The target here is a bacterial cold shock domain-containing protein, which may be shown as only one domain of the full chain. Cold shock domains are small folds best known for gripping single-stranded nucleic acids through exposed aromatic residues.

Target sequence: MSKAKGSVKWFSRLKGYGFINPEDGGQEVFVHYTAIEGEGYRNLYEGDTVEYELVDRGRGPQAQNVTTRRSYSPESQ

The binder is a nanobody, a single antibody domain that reaches its target mainly through three loops, CDR1, CDR2 and CDR3. Residues are numbered sequentially along each chain as shown, not by an antibody scheme.

Starting nanobody: EVQLLESGGGLVQAGDSLRLSCAASGRAVSRYDMGWFRQAPGKEREFVAAIIAGRDFQYYADSVKGRFTISRDNAKNTVYLQMNSLKPEDTAIYYCAAFDFADLFDDDFGEEDGYWGQGTQVTVSS

A model of the two together, with the target as the first chain:
């Protein structure tokens, strides 16, 4: 019950953080770049579909272990 | 060095409204994430609201969402906290802060991390 889904509302590479719109329409969820899983660039783009673990330590919901699920199709170029 | 000066606190009754002001000098508020925190006697300072530098985005603690509104006036270099439907549990010293919003979610974030005003007392009687 720790995995949630949502879409990236905005993410700033300059600031290193952004917010996720939860799929269920709840409160926006904070995401720091260090919480982004995977190799290579730790960045998110507006509209990216993400999965994450929801954590709240009394200062609001935040995402951990964030993974992106981008569809990539070479045929569509 | 940025200096912050809060005003607008006072004694009110439950259900009343107050507006706090935070006048900044030294640096433009538009360059900082700006926020309000509060501290009740015997408790740790807690986050209330923030407005993010360079974006039209505000973020609220769950306990005040829907009742409080943070805003900023860049021309006056001032941040506001409109507090509606006040409750006795809102009683606290309210502090204005210029800080890095990401630090809020860092376990060791404290009063040494950022610039703070002197605080203004808000007391809500039932």
């Amino acid at each position: 019950m720790s995995k949630a889904k949502g879409s990236v509302k905005w993410f700033s590479r300059l600031k290193g953080y952004g917010f996720i719109n939860p799929e269920d329409g709840g409160q926006e969820v904070f995401v720091h770049y260090t919480a982004i899983e995977g190799e290579g660039y730790r960045n998110l783009y507006e509209g990216d579909t993400v999965e994450y673990e929801l954590v709240d330590r009394g200062r609001g919901p935040q995402a951990q272990n964030v993974t992106t699920r981008r569809s990539y199709s070479p045929e569509s170029q | 060095e940025v200096q912050l000066l809060e005003s607008g606190g006072g004694l009110v009754q439950a259900g009343d409204s107050l507006r706090l002001s935070c006048a900044a000098s030294g640096r433009a508020v538009s360059r900082y994430d700006m926020g309000w925190f509060r501290q009740a006697p015997g408790k740790e300072r807690e986050f209330v609201a923030a407005i993010i530098a360079g974006r039209d985005f505000q973020y609220y603690a769950d306990s005040v969402k829907g009742r409080f509104t943070i805003s900023r006036d860049n021309a006056k270099n001032t941040v506001y906290l409109q507090m509606n439907s006040l409750k006795p549990e809102d009683t606290a010293i309210y502090y204005c802060a210029a800080f890095d919003f990401a630090d809020l979610f860092d376990d060791d974030f404290g009063e040494e991390d950022g610039y703070w005003g002197q605080g203004t007392q808000v007391t809500v009687s039932s």

Every structure and every change in binding described below is a computer model's prediction; none of it has been observed in an experiment.

How does the starting design sit? In the model, CDR2 lies over an aromatic patch of the target: the binder's Phe57 covers Lys9, Trp10, Phe19 and Glu28, its Arg55 rests on Trp10, and its Tyr59 on Phe19. From CDR1, Asp33 forms a salt bridge with the target's Lys15 and a hydrogen bond to Tyr17. CDR3 brings Phe101 and Ala102 to Tyr17 and Phe30, and Phe105 to Phe30, Arg59, Gly60 and Gln62. Nearby, Asp107 pairs with the target's Arg57. Each round below edits the working design, meaning the best one so far.

In the first round, the edit is Asp33 to Tyr, in CDR1. What happens when this acid becomes a large aromatic? By the model, the design is far less likely to bind, so the starting design remains the working design. Asp33 had paired with the target's Lys15 and hydrogen-bonded to Tyr17; for Tyr33 the model gives no placement worth trusting. A likely reason is charge: tyrosine cannot answer the lysine as aspartate does.

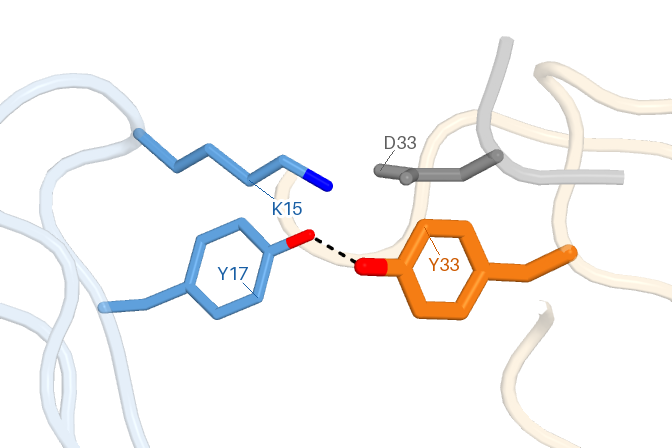
Close-up of Asp33 to Tyr, with the old side chain in gray, the new one in orange and the target's Lys15 and Tyr17 in blue. The close-ups each come from a single predicted structure, whose polar contacts are dashed; the description keeps to bonds found in a majority of the models.

Round two turns to CDR3 and changes Phe109 to Met. Does a flexible side chain do as well as an aromatic one here? About as well: the model finds the variant as likely to bind as before, and the working design stays put. Phe109 only grazed the target's Arg59, and Met109 makes no lasting contact at all. With so little at stake, the identity of this side chain probably matters little.

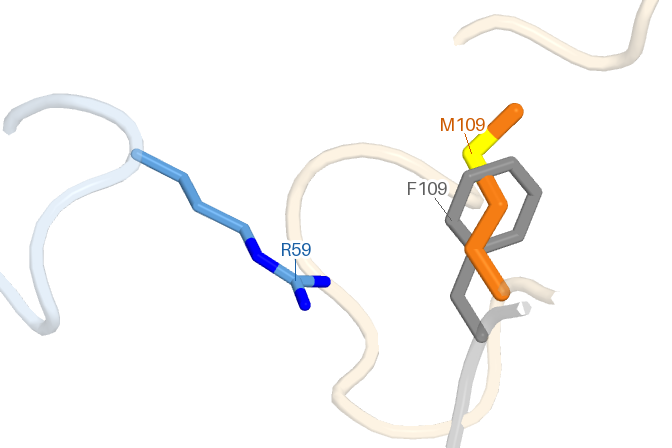
Close-up of Phe109 to Met, with the target's Arg59.

Next, Arg55 in CDR2, which lies on the target's Trp10, is edited to Val. Is a charge worth keeping there? Apparently not, since the variant is more likely to bind, by the model, and becomes the working design. Val55 still covers Trp10 and now touches Lys15 too. Elsewhere the binder's Lys65 gains a salt bridge with Glu28, while Asp33 loses its hydrogen bond to Tyr17. Removing a positive charge from beside Lys15 may be what helps.

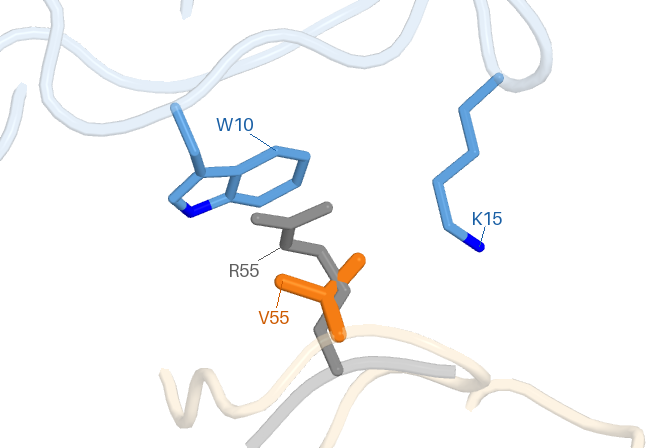
Close-up of Arg55 to Val, with the target's Trp10 and Lys15.

Round four edits Phe57 to Ser, in the middle of CDR2. Can a small polar residue hold this spot? The model says the design is less likely to bind, so Phe57 is kept. Phe57 covered Lys9, Trp10 and Phe19. Ser57 hydrogen-bonds to Lys9, Trp10 and Glu28 but keeps only Phe19 as a packing partner. Around it, Ile52 and Val55 leave Lys15 and Lys65 loses its salt bridge, although Tyr59 gains contacts with Phe30 and Gly60. The new hydrogen bonds probably don't repay the lost nonpolar surface.

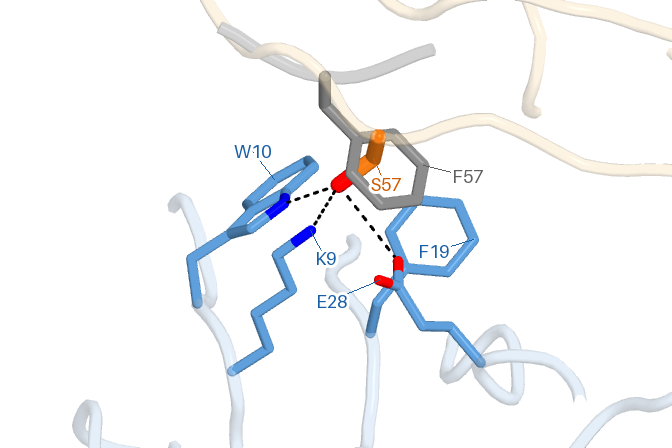
Close-up of Phe57 to Ser, with the target's Lys9, Trp10, Phe19 and Glu28.

Back in CDR1, what if Asp33 becomes Gly, which has no side chain at all? The variant is less likely to bind, by the model, and is set aside. The salt bridge with the target's Lys15 disappears and Gly33 makes no lasting contact of its own. In CDR3, the hydrogen bond from Asp106's backbone to Arg59 goes as well. The simplest reading is that Lys15 is left without its negative partner.

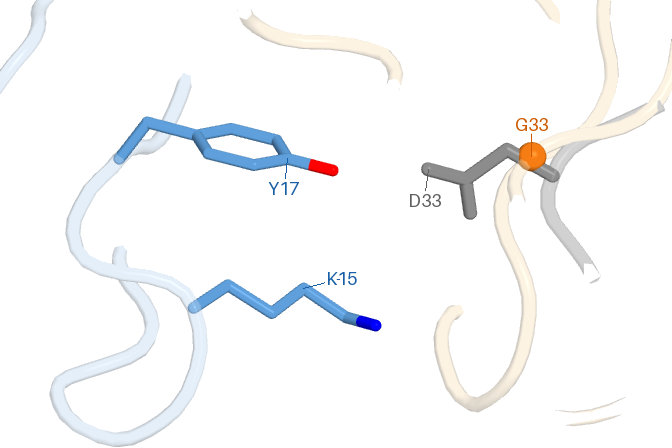
Close-up of Asp33 to Gly, with the target's Lys15 and Tyr17.

Round six edits Asp106 to Asn, in CDR3, removing a charge while barely changing the size. Does the charge matter? Hardly, it seems: the model rates the variant about as likely to bind, and the working design is unchanged. Before and after, residue 106 reaches the target's Arg59 through a hydrogen bond from its backbone. As the side chain has no part in that bond, its charge probably counts for little.

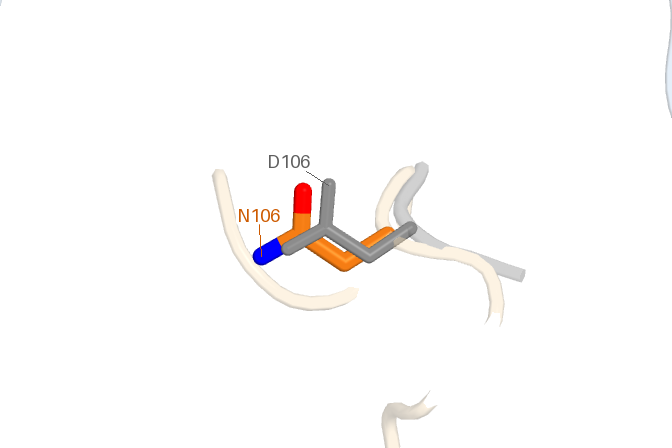
Close-up of Asp106 to Asn, where no target residue is close enough to be drawn.

Now Phe101, the CDR3 residue resting on the target's Tyr17, Phe19 and Phe30, is edited to Leu. Is the smaller side chain a loss? On the contrary, the model makes this design more likely to bind, and Leu101 joins Val55 in the working design. Leu101 stays on Tyr17 and Phe19 but gives up Phe30, which Ala102 now covers. Asp33 also regains its hydrogen bond to Tyr17. Perhaps the smaller nonpolar side chain lets its neighbors settle better.

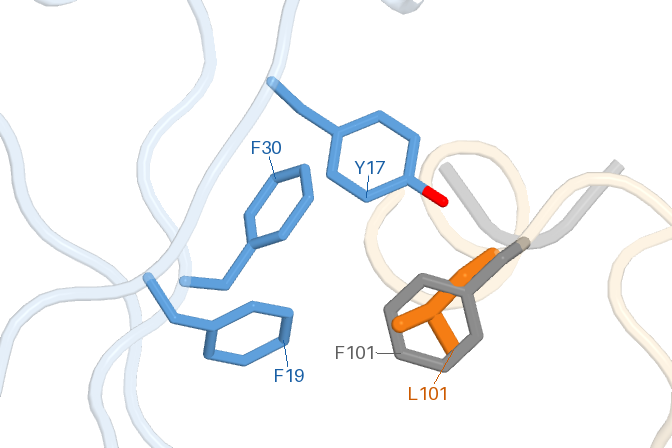
Close-up of Phe101 to Leu, with the target's Tyr17, Phe19 and Phe30.

In round eight, Tyr59 of CDR2 is edited to Arg. Can a long, charged side chain replace tyrosine here? Less likely to bind is the model's verdict, so Tyr59 remains. The contacts don't really explain why. Arg59 of the binder still touches the target's Phe19 and Gln27, still hydrogen-bonds to Gln27, and adds a hydrogen bond to the backbone of Glu28. The one listed loss is the salt bridge between the binder's Lys65 and Glu28.

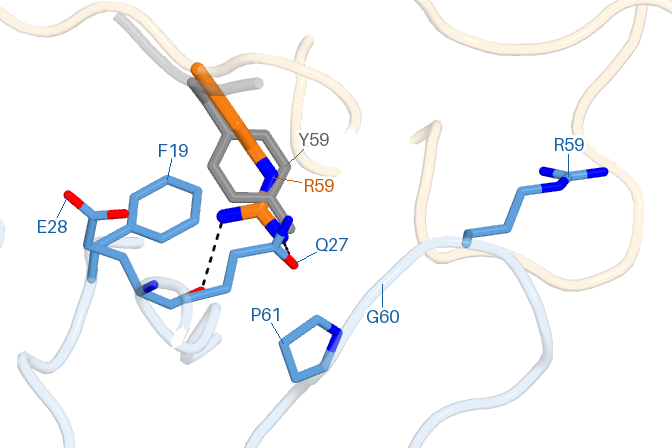
Close-up of the binder's Tyr59 to Arg, with the target's Phe19, Gln27, Glu28, Arg59, Gly60 and Pro61.

Round nine makes four edits together: Ala53 to Ser and Phe57 to Lys in CDR2, and Leu104 to Gln and Phe109 to Tyr in CDR3. Does the combination hold? No; it is far less likely to bind, by the model, and none of the four is carried forward. Before, Phe57 covered Lys9, Trp10, Phe19 and Glu28, Ala53 hydrogen-bonded to Lys15 through its backbone, and Leu104 and Phe109 did the same to Arg59 while also touching it. The model can't place any of the new residues reliably, so blame can't be assigned, though a lysine facing Lys9 and an aromatic patch is a reasonable suspect.

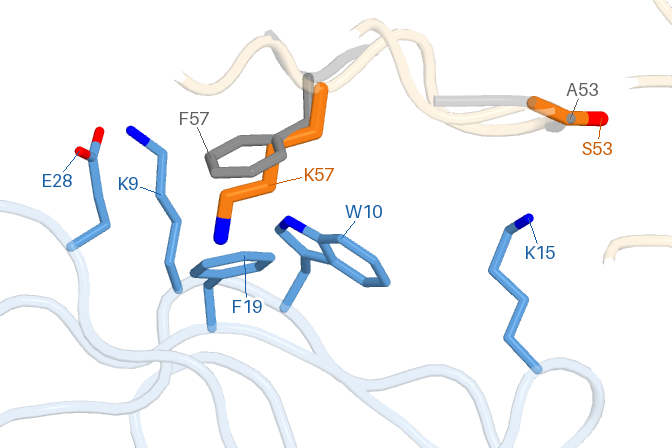
Close-up of Phe57 to Lys and Ala53 to Ser, laid onto the earlier design's pose, with the target's Lys9, Trp10, Lys15, Phe19 and Glu28.

Next comes Phe105 to Gln, in CDR3. Will a polar side chain serve where an aromatic one sat? The model answers with a design far less likely to bind, and Phe105 stays. It had rested on the target's Phe30, Gly60 and Gln62, whereas Gln105 has no dependable position. Glutamine is a poor substitute for a nonpolar ring against Phe30, which probably accounts for much of the drop.

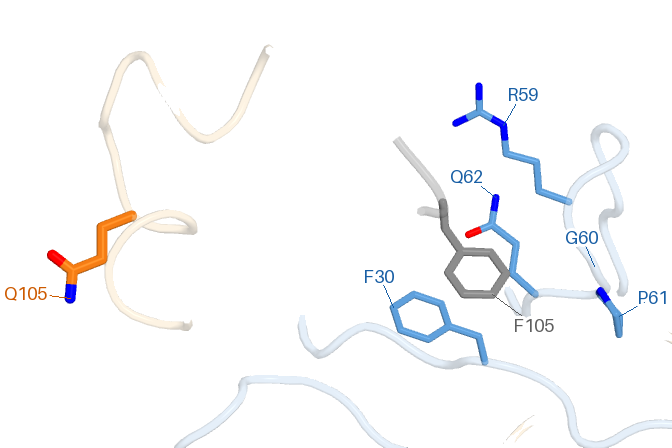
Close-up of Phe105 to Gln, laid onto the earlier design's pose, with the target's Phe30, Arg59, Gly60, Pro61 and Gln62.

Round eleven again combines four edits: Ala53 to Ser, Phe57 to Tyr and Gln58 to Thr in CDR2, and Asp106 to Glu in CDR3. How does this set fare? It is more likely to bind, by the model, and all four enter the working design. Tyr57 keeps every contact Phe57 had and adds a hydrogen bond to Glu28. Ser53 keeps the backbone hydrogen bond to Lys15 and adds another. Residue 58 has no lasting contact before or after, and Glu106 holds Arg59 through its backbone as Asp106 did. Some contacts vanish: Ile52 with Trp10, Lys65 with Glu28, Phe109 with Arg59. The added hydrogen bonds may explain the gain, but no single edit can claim it.

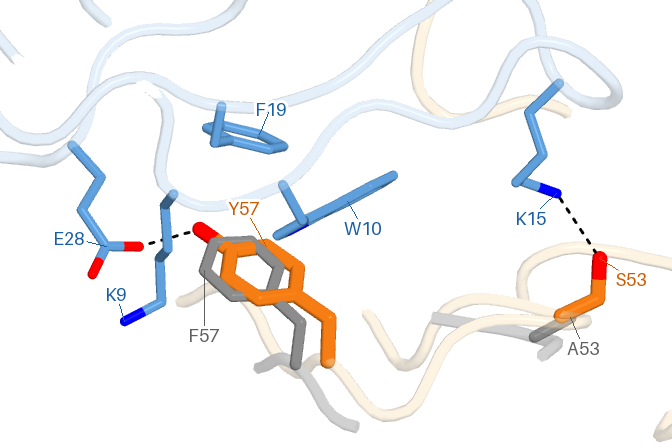
Close-up of Phe57 to Tyr and Ala53 to Ser, with the target's Lys9, Trp10, Lys15, Phe19 and Glu28.

Then Ile52 in CDR2, which sits against the target's Lys15, is edited to Phe. With aromatic residues so close, does another ring help? The design becomes far less likely to bind, by the model, so Ile52 is retained. Phe52 does reach Trp10, Tyr17 and Phe19, and Tyr59 gains Gln27, but the contact with Lys15 is gone and Ala102 loses Phe30. Those losses look too small for so large a drop; the extra bulk may strain the fit.

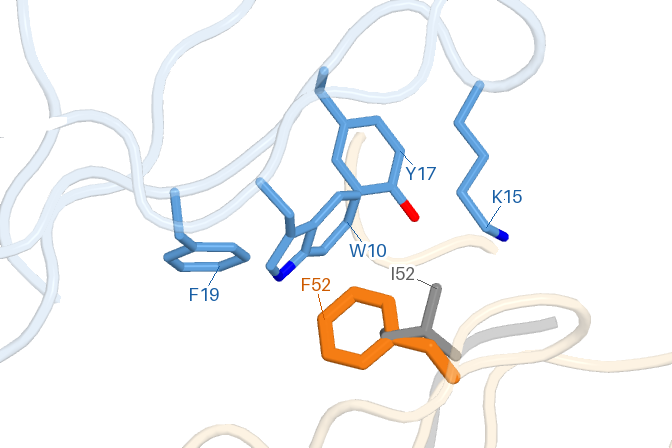
Close-up of Ile52 to Phe, with the target's Trp10, Lys15, Tyr17 and Phe19.

Round thirteen edits Asp107 to Ala, in CDR3, removing the partner of the target's Arg57. Is that salt bridge essential? It seems not: the variant is about as likely to bind, by the model, and the working design stands. Ala107 merely brushes Arg59. This pairing, unlike the one at Asp33, appears to add little.

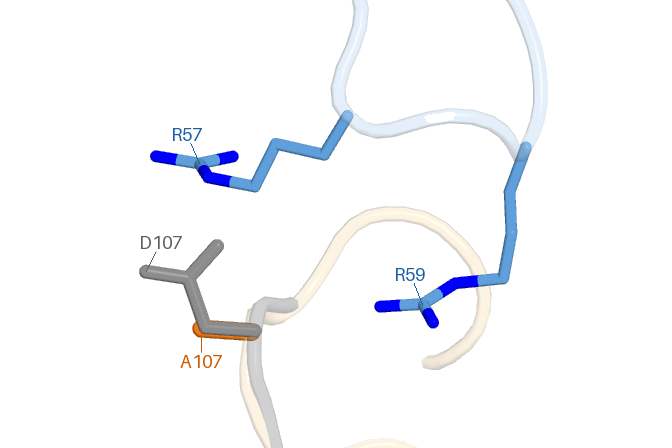
Close-up of Asp107 to Ala, with the target's Arg57 and Arg59.

Asp33 to Tyr now returns, made this time in the improved working design. Do the changed surroundings rescue it? They do not; the model again finds it far less likely to bind, and Asp33 stays. The salt bridge with Lys15 and the hydrogen bond to Tyr17 are again replaced by a side chain with no trustworthy placement. The need for a negative charge opposite Lys15 seems to persist.

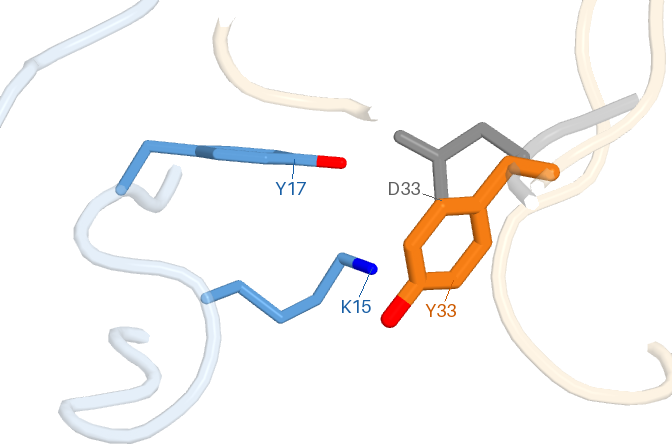
Close-up of Asp33 to Tyr, laid onto the earlier design's pose, with the target's Lys15 and Tyr17.

In round fifteen, Glu106 of CDR3 is edited to Gln. Does the side chain's charge matter now? The model sees a design about as likely to bind, and Glu106 is left in place. The hydrogen bond from the residue's backbone to the target's Arg59 is there in both versions, which fits the earlier result with asparagine.

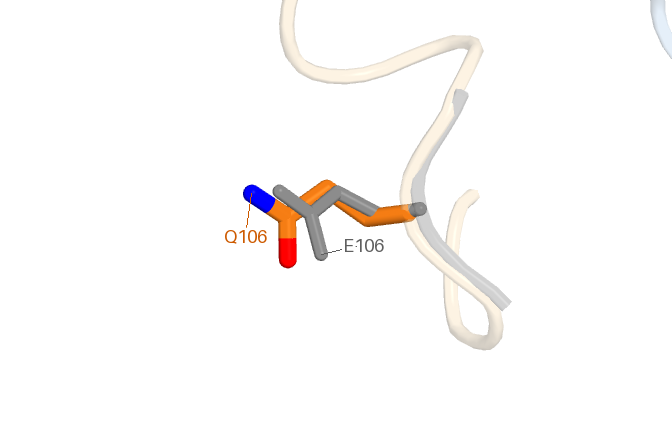
Close-up of Glu106 to Gln, where no target residue is close enough to be drawn.

Next, Tyr57 in CDR2 is edited to Leu. Is a nonpolar side chain enough without the ring? Far from it: the variant is far less likely to bind, by the model, and Tyr57 is kept. Leu57 still touches Lys9 and Trp10 but loses Phe19, Glu28 and the hydrogen bond to Glu28. A new contact between the binder's Asp62 and Gln27 doesn't make up for this. Leucine probably offers too little surface here, and it has no polar group for Glu28.

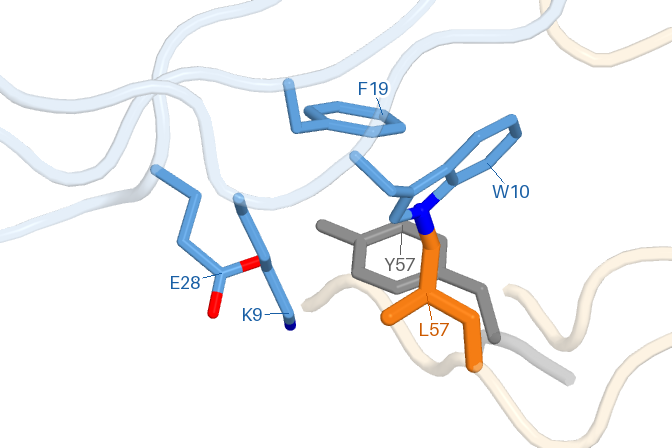
Close-up of Tyr57 to Leu, with the target's Lys9, Trp10, Phe19 and Glu28.

Round seventeen edits Tyr59 to Ile, also in CDR2. Does an aliphatic side chain do better here than arginine did? It too leaves the design less likely to bind, by the model, and the working design is unchanged. Ile59 keeps Phe19 but loses the hydrogen bond to Gln27, and Ala102 loses Phe30. Isoleucine can't form that side-chain hydrogen bond, which may be part of the reason.

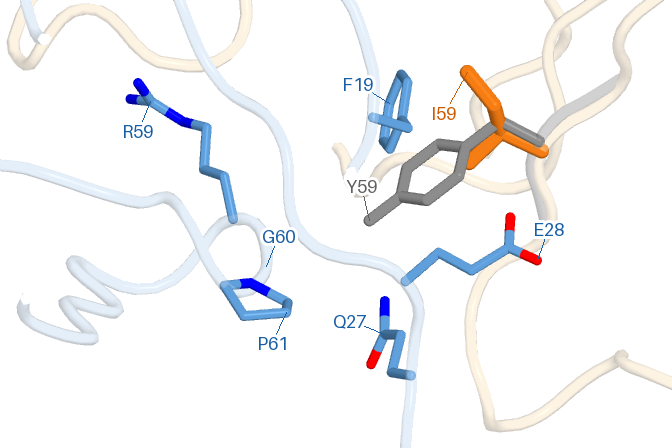
Close-up of the binder's Tyr59 to Ile, with the target's Phe19, Gln27, Glu28, Arg59, Gly60 and Pro61.

Which design ends up best? It is the one from round eleven, carrying Ser53, Val55, Tyr57, Thr58, Leu101 and Glu106. By the model it is far more likely to bind than the starting design, though its predicted interface earns only moderate confidence.

Final nanobody: EVQLLESGGGLVQAGDSLRLSCAASGRAVSRYDMGWFRQAPGKEREFVAAIISGVDYTYYADSVKGRFTISRDNAKNTVYLQMNSLKPEDTAIYYCAAFDLADLFEDDFGEEDGYWGQGTQVTVSS

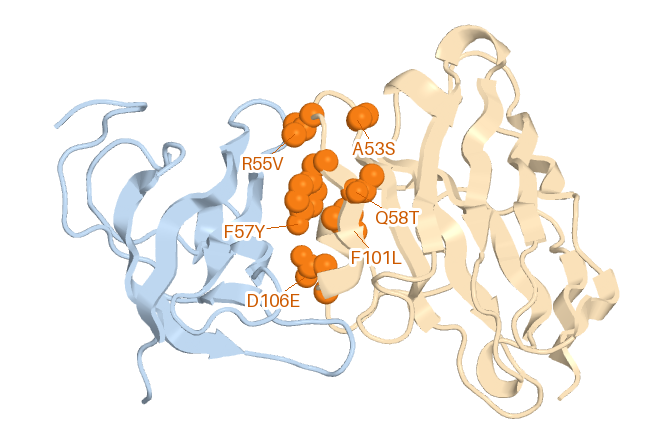
The whole final complex, with the target in pale blue, the binder in pale orange, and the side chains that differ from the start shown as orange spheres.

So what does this target want from a binder? The predictions favor an acid at position 33 to meet the target's Lys15, since both tyrosine and glycine do worse there. They favor a broad aromatic at 57, over Lys9, Trp10, Phe19 and Glu28: serine and leucine both fall short, and lysine fails in a combined round. Tyrosine may improve on phenylalanine, but it was only tried alongside other edits. Tyrosine also looks best at 59, where neither arginine nor isoleucine replaces it.

Nonpolar side chains of the right size matter as well. The predictions favor valine over arginine at 55, leucine over phenylalanine at 101, isoleucine over phenylalanine at 52, and phenylalanine over glutamine at 105, against Phe30. Serine at 53 is promising beside Lys15, though it appears in both a failed and a successful combination.

Other positions look forgiving. At 106 the backbone makes the contact, and the side chain can vary; at 107 the salt bridge with Arg57 seems dispensable; at 109 methionine serves about as well as phenylalanine. What to avoid, then, is losing the acid opposite Lys15, shrinking the aromatic at 57, putting a polar side chain at 105, or adding bulk at 52.